# Changing a nanobody against a thioredoxin-like protein

The target is a thioredoxin-like fold domain-containing protein from the Parcubacteria group.

Target sequence: MNKEIKMTLVTREGCVHCAQTKELLKKIQPEYPELVVEEIDMITPQGQELISKFGIMSSPGIIINGELFSMGGTTEKELREKFATLRS

Starting nanobody, numbered sequentially rather than by an antibody scheme: QVQLQESGGGLVQAGGSLRLSCAASERIDSLELTGWYRQAPGKEREFVATIERKGKTYYADSVKGRFTISRDNAKNTVYLQMNSLKPEDTAVYYCAALVETPYGFMPYWGQGTQVTVSS

Predicted structure:
Amino acid sequence: MNKEIKMTLVTREGCVHCAQTKELLKKIQPEYPELVVEEIDMITPQGQELISKFGIMSSPGIIINGELFSMGGTTEKELREKFATLRS
Amino acid sequence: QVQLQESGGGLVQAGGSLRLSCAASERIDSLELTGWYRQAPGKEREFVATIERKGKTYYADSVKGRFTISRDNAKNTVYLQMNSLKPEDTAVYYCAALVETPYGFMPYWGQGTQVTVSS
């Protein structure tokens, strides 16, 4: 049983890279049942605090287990490598 | 590239009022979000109040009922009216904006203005 992976997506409606990241996650998430994803809109108070706290300079912001993983988007390879690291 | 310039900070006694202004280099009704953050010494920067493009406002719990955000689109200016000020409101107040670009939504920050509330 793999340890839970907590991901927070800091996004905004109309953001192309945000939509691309969500499609990528939909594709690969069945392989990672331990992955729990929460999406936070950038314009909410919670989203604004995450932007400030983690220094997010471009949407989407991707936070994994409380650490900034990526901003502006990611790739399938980068995500799979990160998840493999977290499983080891 | 949006530029933000704050003004109106200063020294005020507890219970007093102060009004901050933020002039933007672009039309504020074209910015996804504009508003205010603050940072007290030794603390993380925290959300204070924001207004989105369509006019909806958001406030931190610690300032609700005391602070009011507003804007004047003709002057490209966002205001923060601060009433019933407390010593814990002492901080550098930063104007902030969230801007849509081809690369995504990006935050921008002003240089900050000091607000000091004496007891």

Every structure and every statement about binding here comes from prediction, not measurement.

## I to V at position 28, F to Y at position 105

With V28 in CDR1 and Y105 in CDR3, predicted affinity decreases, so the starting design stays. Neither residue at 28 makes steady contact with the target. F105 rests against target R12, C15 and M42, and its backbone hydrogen-bonds to target S59. Y105 keeps all this and adds a hydrogen bond to the backbone of target E13, so the contacts do not explain the decrease.

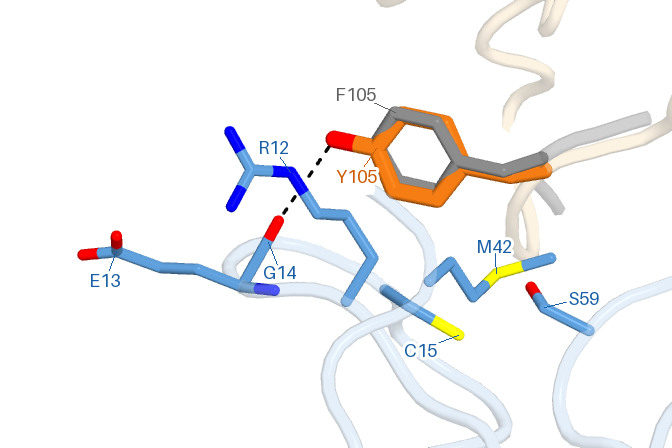
F to Y at position 105, with the old side chain gray, the new one orange, and target residues including R12, E13 and S59 blue. Here and below, any dashes link polar atoms that lie close in one sampled model; the text counts only contacts that most of the models share.

## E to D at position 32, L to Y at position 98, G to A at position 104

These three changes are expected to reduce affinity greatly and are dropped. In the starting design, E32 forms a salt bridge with target R12, L98 lies against target M42, and G104 grazes target S59. The mutant cannot be placed reliably on the target. A shorter acid may struggle to reach R12, or the larger CDR3 residues may crowd the interface.

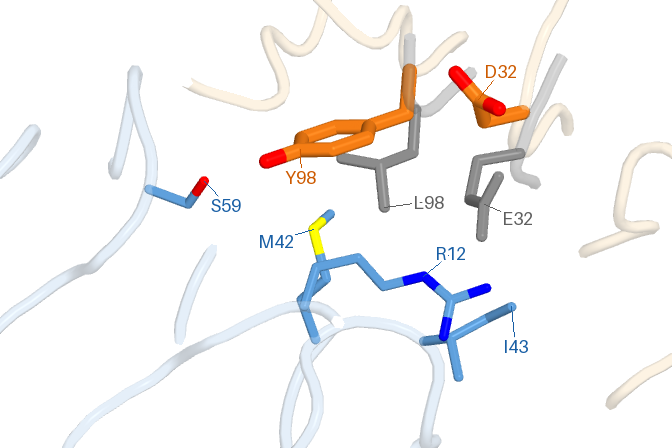
L to Y at position 98 and E to D at position 32, near target R12, M42 and I43.

## E to D at position 52, E to P at position 100, F to Y at position 105

Predicted affinity increases with D52, P100 and Y105, making this the best design so far. In CDR2, D52 brushes target I43 just as E52 did. In CDR3, P100 gives up a faint contact with target G14, while Y105 again gains the hydrogen bond to target E13.

The same tyrosine was part of the first, unfavorable mutant, so that bond does not guarantee a gain. Proline restricts the backbone and may hold CDR3 in a useful shape, but its effect is not isolated.

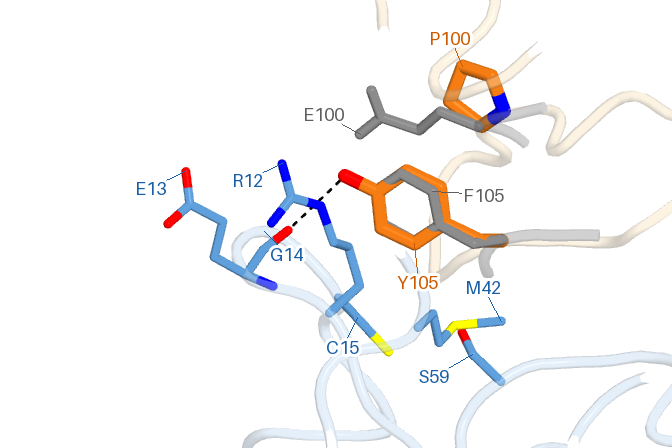
F to Y at position 105 and E to P at position 100, near target R12, E13 and G14.

## T to G at position 101, P to F at position 107

This pair of CDR3 changes is expected to enhance affinity, and both join the best design so far. Position 101 has no lasting target contact before or after. Like P107, F107 sits against the hydrophobic target residues I51 and M57, but it also forms a backbone-to-backbone hydrogen bond with M57. Proline lacks an amide hydrogen, so replacing it plausibly allows this pairing, though the flexibility of G101 may contribute.

Elsewhere, binder E46 is no longer close to the like-charged target E49, which may ease repulsion. Binder F47 loses a backbone hydrogen bond to that same E49, and Y105 loses contact with target M42.

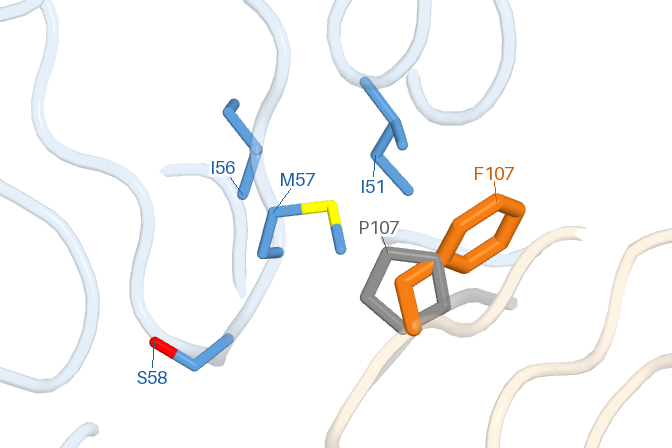
P to F at position 107, beside target I51, I56, M57 and S58.

## L to F at position 33, Y to S at position 105

F33 and S105 together bring a large decrease in predicted affinity and are not kept. F33 touches target I43 and Q48, as L33 did, and binder D52 now rests more fully on I43. S105 preserves the backbone bonds to target S59 but loses the contacts with target R12, E13 and C15. Removing the ring is the likelier cause, since serine is too small to cover that surface.

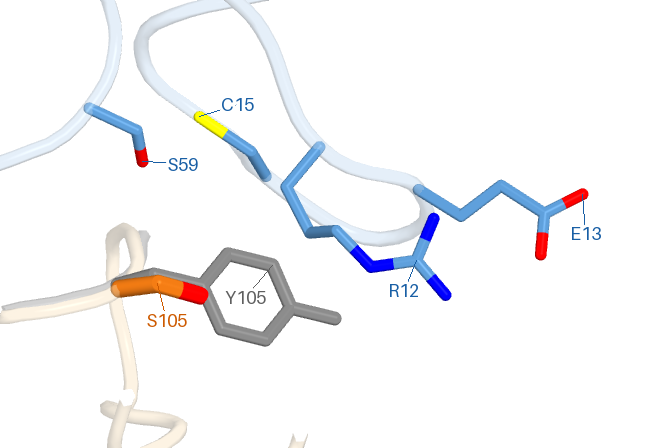
Y to S at position 105, near target R12, E13, C15 and S59.

## E to Q at position 32, L to Y at position 98

The mutant carrying Q32 and Y98 is expected to reduce affinity sharply, so the best design so far stands. Neutral Q32 trades the salt bridge with target R12 for contact with target I43. Y98 keeps target M42 and also reaches I51, while binder E44 meets target K53 and Y105 regains M42. The added contacts apparently cannot make up for the missing charge pair, the bulkier and more polar residue at 98, or both.

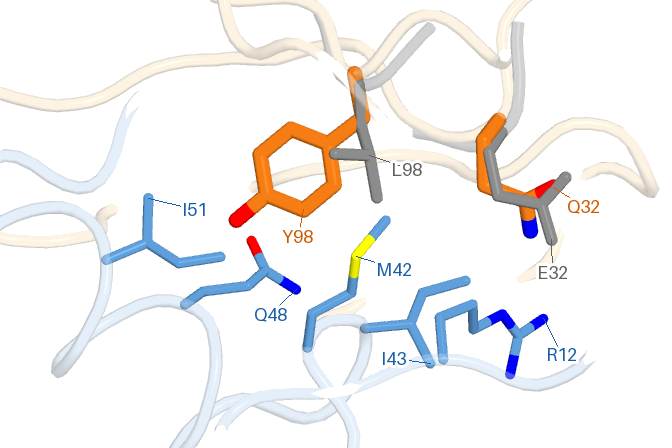
L to Y at position 98 and E to Q at position 32, near target R12, M42, I43 and I51.

## E to K at position 32, T to M at position 50, L to Y at position 98

Predicted affinity decreases steeply with K32, M50 and Y98, and all are discarded. No dependable model of the complex emerges, so only the old contacts offer clues. K32 would put a positive charge beside target R12, and M50 lacks the hydroxyl with which T50 can hydrogen-bond to target Q48. Y98 again adds bulk near target M42.

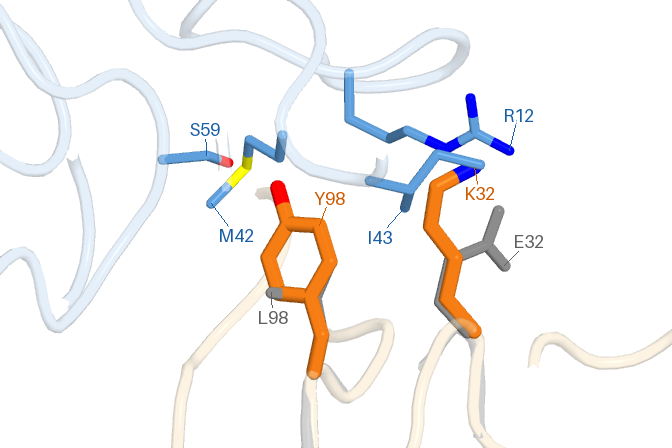
L to Y at position 98 and E to K at position 32, overlaid on the earlier design's pose near target R12 and M42.

## Y to F at position 105, M to R at position 106

F105 and R106 leave predicted affinity about the same and are not adopted. F105 loses the hydrogen bond to target E13 but retains the contacts with R12, C15 and S59. Where M106 leaned on target S58, R106 only skims M57 and S58. Unless the changes offset each other, the ring at 105 matters more than its hydroxyl.

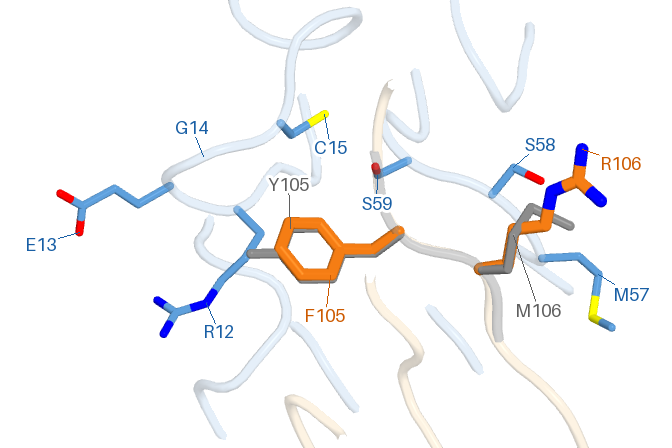
Y to F at position 105 and M to R at position 106, near target R12, E13, M57 and S58.

## Y to T at position 103, G to W at position 104

These neighboring CDR3 changes are expected to reduce affinity and are set aside. In the best design so far, Y103 makes backbone hydrogen bonds with target V16 and H17 and lies against H17. T103 keeps the bonds but leans on V16 instead. W104 takes up contact with H17, replacing a glycine that lightly touched target C15, V16 and S59. The loop may need the ring at 103 or the backbone freedom of glycine at 104.

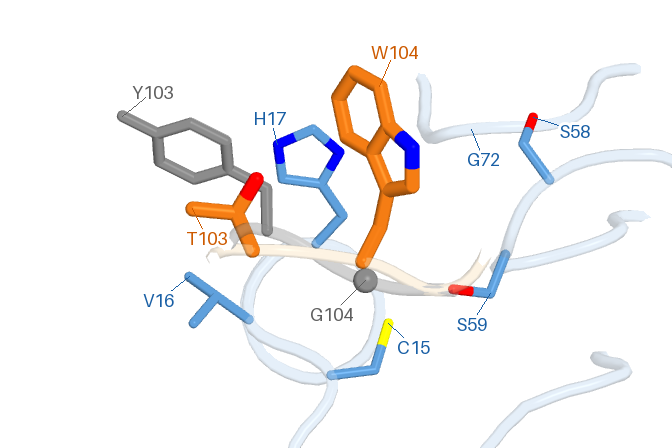
Y to T at position 103 and G to W at position 104, near target C15, V16 and H17.

## Y to F at position 103, Y to R at position 105, F to V at position 107

Combining F103, R105 and V107 greatly decreases predicted affinity, and the mutant is dropped. Its placement on the target is uncertain. R105 would bring a like charge toward target R12, and V107 offers less surface to target I51 and M57. F103, which only removes a hydroxyl, seems the mildest change.

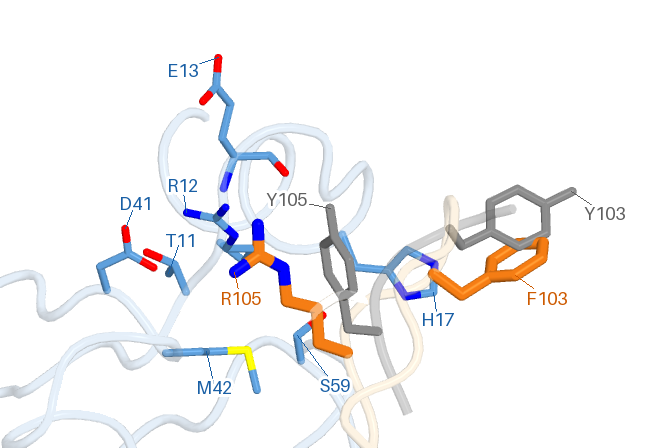
Y to R at position 105 and Y to F at position 103, overlaid on the earlier design's pose near target R12, E13 and H17.

## I to V at position 28, K to G at position 54, F to M at position 107

Predicted affinity is essentially unchanged with V28, G54 and M107, so the best design so far remains. Positions 28 and 54 make no steady target contact in either form. M107 reproduces the contacts with target I51 and M57, including the backbone bond, which suggests that a flexible hydrophobic chain can stand in for the ring. Framework Y37 loses its hydrogen bond to the backbone of target Q48 at no evident cost.

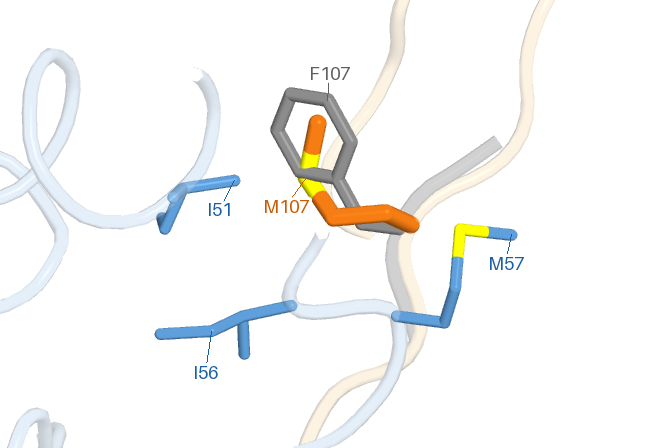
F to M at position 107, beside target I51, I56 and M57.

## I to V at position 28, T to I at position 34

These two CDR1 changes are expected to have little effect on affinity and are not carried forward. Neither position engages the target steadily, before or after. The bond from binder Y37 to target Q48 disappears again, another hint that it contributes little.

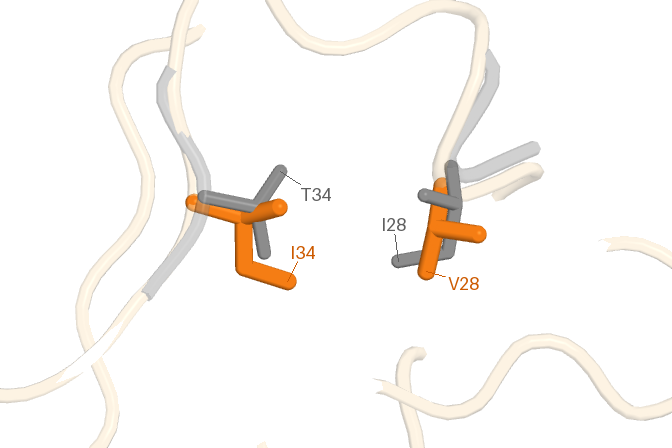
I to V at position 28 and T to I at position 34, with no target residue near enough to draw.

## D to E at position 52, F to P at position 107

Restoring these two starting residues is expected to reduce affinity substantially, so D52 and F107 stay. Either acid at 52 only brushes target I43. P107 touches target I51, I56 and M57, and Y105 regains target M42, but the backbone hydrogen bond to M57 is gone. This supports the idea that backbone pairing at 107 is worth more than extra side-chain contact, although position 52 may share responsibility.

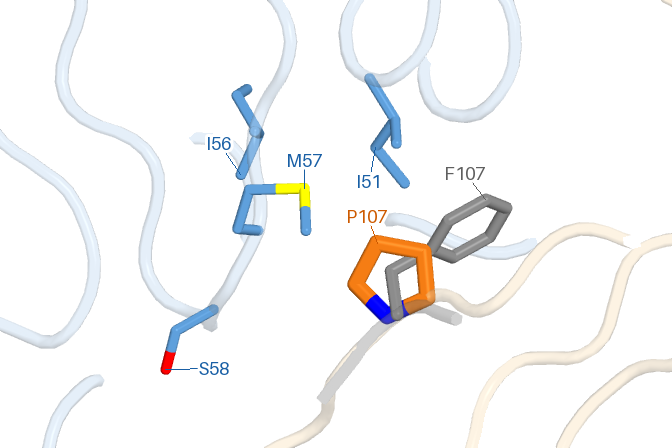
F to P at position 107, beside target I51, I56, M57 and S58.

## T to V at position 34, M to G at position 106

With V34 and G106, predicted affinity holds roughly level, and neither is retained. Position 34 still has no stable target contact. G106 gives up the methionine's packing against target S58 and merely grazes M57 and S58. Since arginine was also tolerated here, the side chain at 106 appears to matter little.

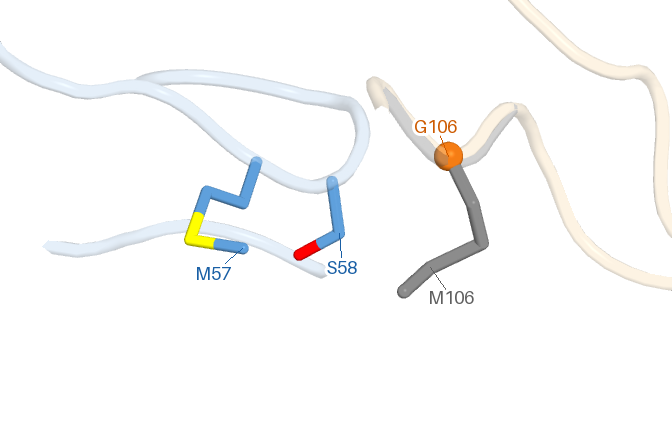
M to G at position 106, beside target M57 and S58.

## Y to E at position 105, F to I at position 107

Predicted affinity decreases markedly for E105 with I107, and the mutant is rejected. I107 keeps the backbone bond to target M57 and extends its contacts to M42 and I56. In the framework, R45 gains contact with target S52 and Y37 loses its bond to target Q48.

E105 touches target R12, M42 and S59 but loses C15 and E13, and it forms no salt bridge with R12. Exchanging a ring for a charge that is costly to bury is a plausible cause, though the branched I107 may also fit poorly.

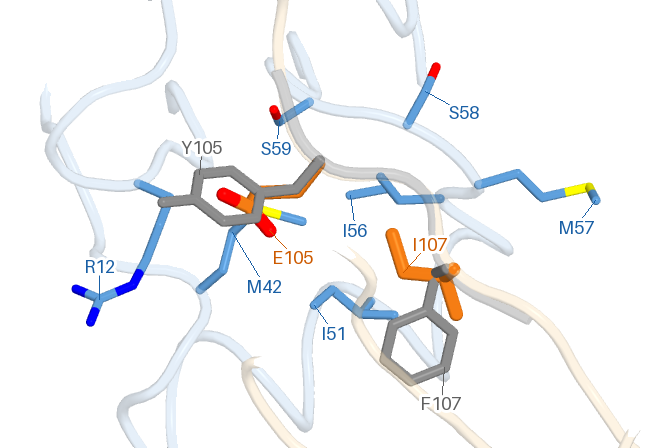
Y to E at position 105 and F to I at position 107, near target R12, M42, I51 and M57.

## E to Y at position 32, Y to H at position 58, Y to Q at position 105

Y32, H58 and Q105 are together expected to reduce affinity severely and are discarded. The modelled complex is too uncertain to give new contacts. The changes remove the acid that pairs with target R12, shrink the CDR2 ring lying on target I43 and P45, and take away the ring covering target R12 and C15. Losing both partners of R12 at once may be especially costly.

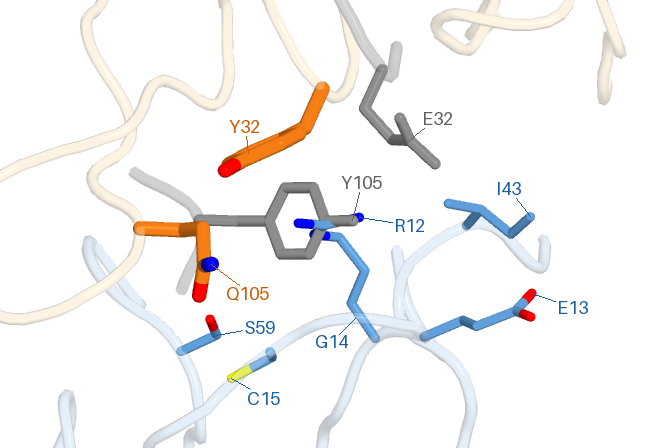
Y to Q at position 105 and E to Y at position 32, near target R12, C15 and I43.

## E to W at position 32, Y to S at position 58, F to I at position 107

For W32, S58 and I107, the decrease in predicted affinity is large, and the best design so far is unchanged. Here too, no trustworthy binding arrangement is found. Tryptophan cannot replace the salt bridge to target R12, and serine would cover much less of target I43 and P45 than Y58 does. The share due to I107 is unknown.

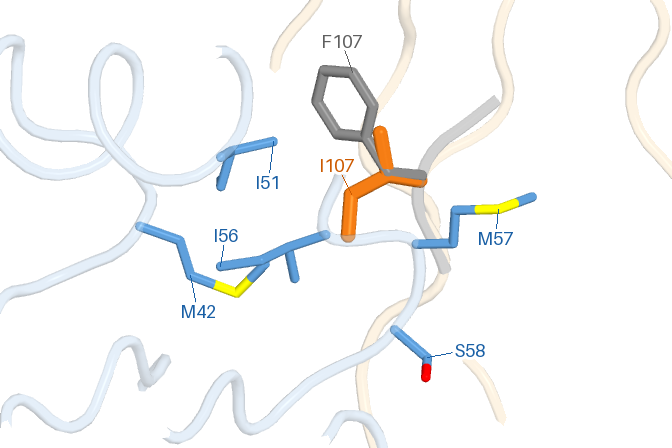
F to I at position 107, near target M42, I51, I56 and M57.

## Y to F at position 103, Y to D at position 105, M to L at position 106

This trio of CDR3 changes is expected to reduce affinity greatly and is not kept. F103 preserves the contacts with target V16 and H17, and L106 still rests on target S58, although binder Y37 loses its bond to target Q48. D105 gains a salt bridge with target R12 and keeps the bonds to S59, but loses C15 and E13. Position 105 is the likeliest cause, suggesting that even a complementary charge cannot replace the ring.

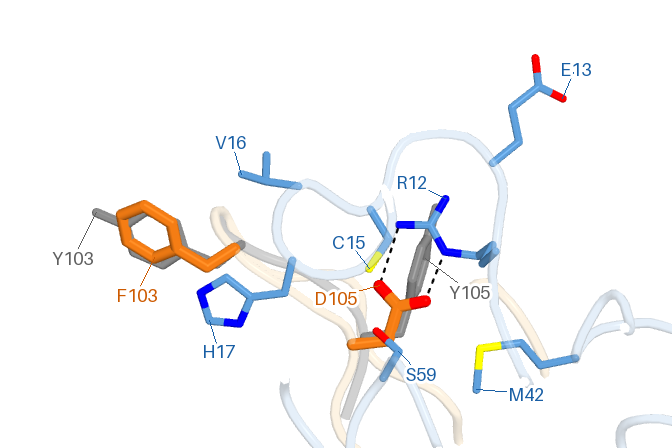
Y to D at position 105 and Y to F at position 103, near target R12, C15, H17 and S59.

## G to D at position 104, Y to F at position 105, F to D at position 107

With D104, F105 and D107, predicted affinity decreases sharply, and the changes are dropped. The mutant has no reliable modelled position on the target. Because F105 was tolerated earlier, suspicion falls on the acids. D107 would face the hydrophobic target I51 and M57, and D104 adds bulk and charge near target C15 and V16.

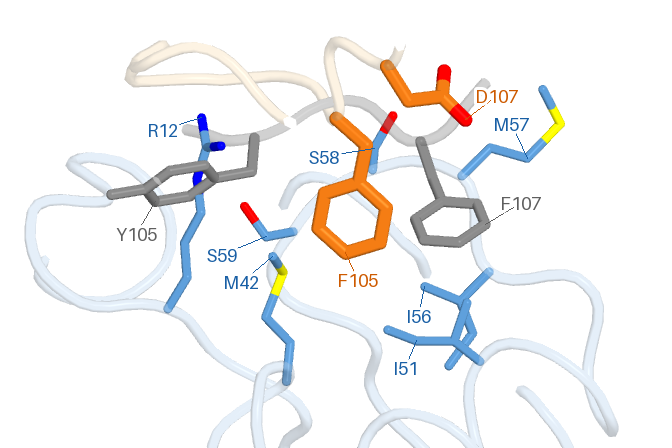
Y to F at position 105 and F to D at position 107, near target R12, I51 and M57.

## The final design and what this target wants

The best design overall is the fourth mutant, whose predicted affinity is far higher than that of the start. It carries E to D at position 52, E to P at position 100, T to G at position 101, F to Y at position 105 and P to F at position 107.

Final sequence: QVQLQESGGGLVQAGGSLRLSCAASERIDSLELTGWYRQAPGKEREFVATIDRKGKTYYADSVKGRFTISRDNAKNTVYLQMNSLKPEDTAVYYCAALVPGPYGYMFYWGQGTQVTVSS

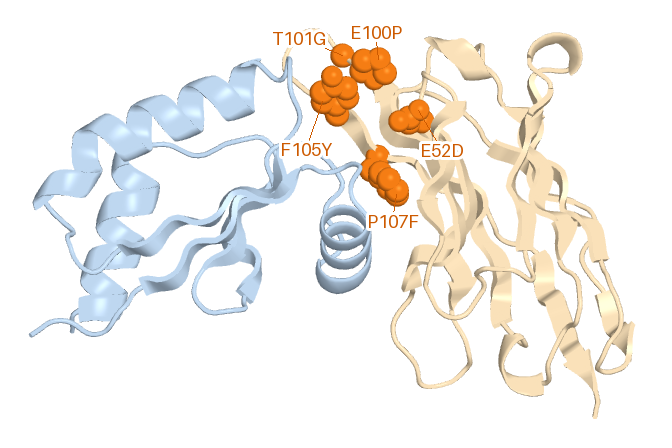
The whole final complex, with the target pale blue, the binder pale orange and the side chains that differ from the start as orange spheres.

The predictions favor a CDR3 that pairs its backbone with the target's: binder 103 with target V16 and H17, 105 with S59, and 107 with M57. Because every mutant combines changes, the preferences at single positions are inferences. Position 107 appears to want a large hydrophobic residue with a free backbone amide, F or M, against target I51 and M57. Position 105 appears to want an aromatic ring, Y or F, over target R12 and C15, as every mutant without one is predicted to bind far more weakly.

Around this core, the predictions favor keeping E32 for its salt bridge with target R12, L98 against target M42, Y103 against target H17, and glycine at 104. Binder L33, Y37, F47, T50 and Y58 cover the target surface from I43 to S52, with framework R45 and W109 reaching target S52 and M57, though their separate contributions are untested. Binder positions 34, 54 and 106 seem tolerant.

The changes to avoid, by these predictions, are proline or an acid at 107, loss of the ring at 105, replacement of E32, and added bulk at 98 or 104. A new contact or salt bridge is not expected to enhance affinity when it comes at the cost of these features.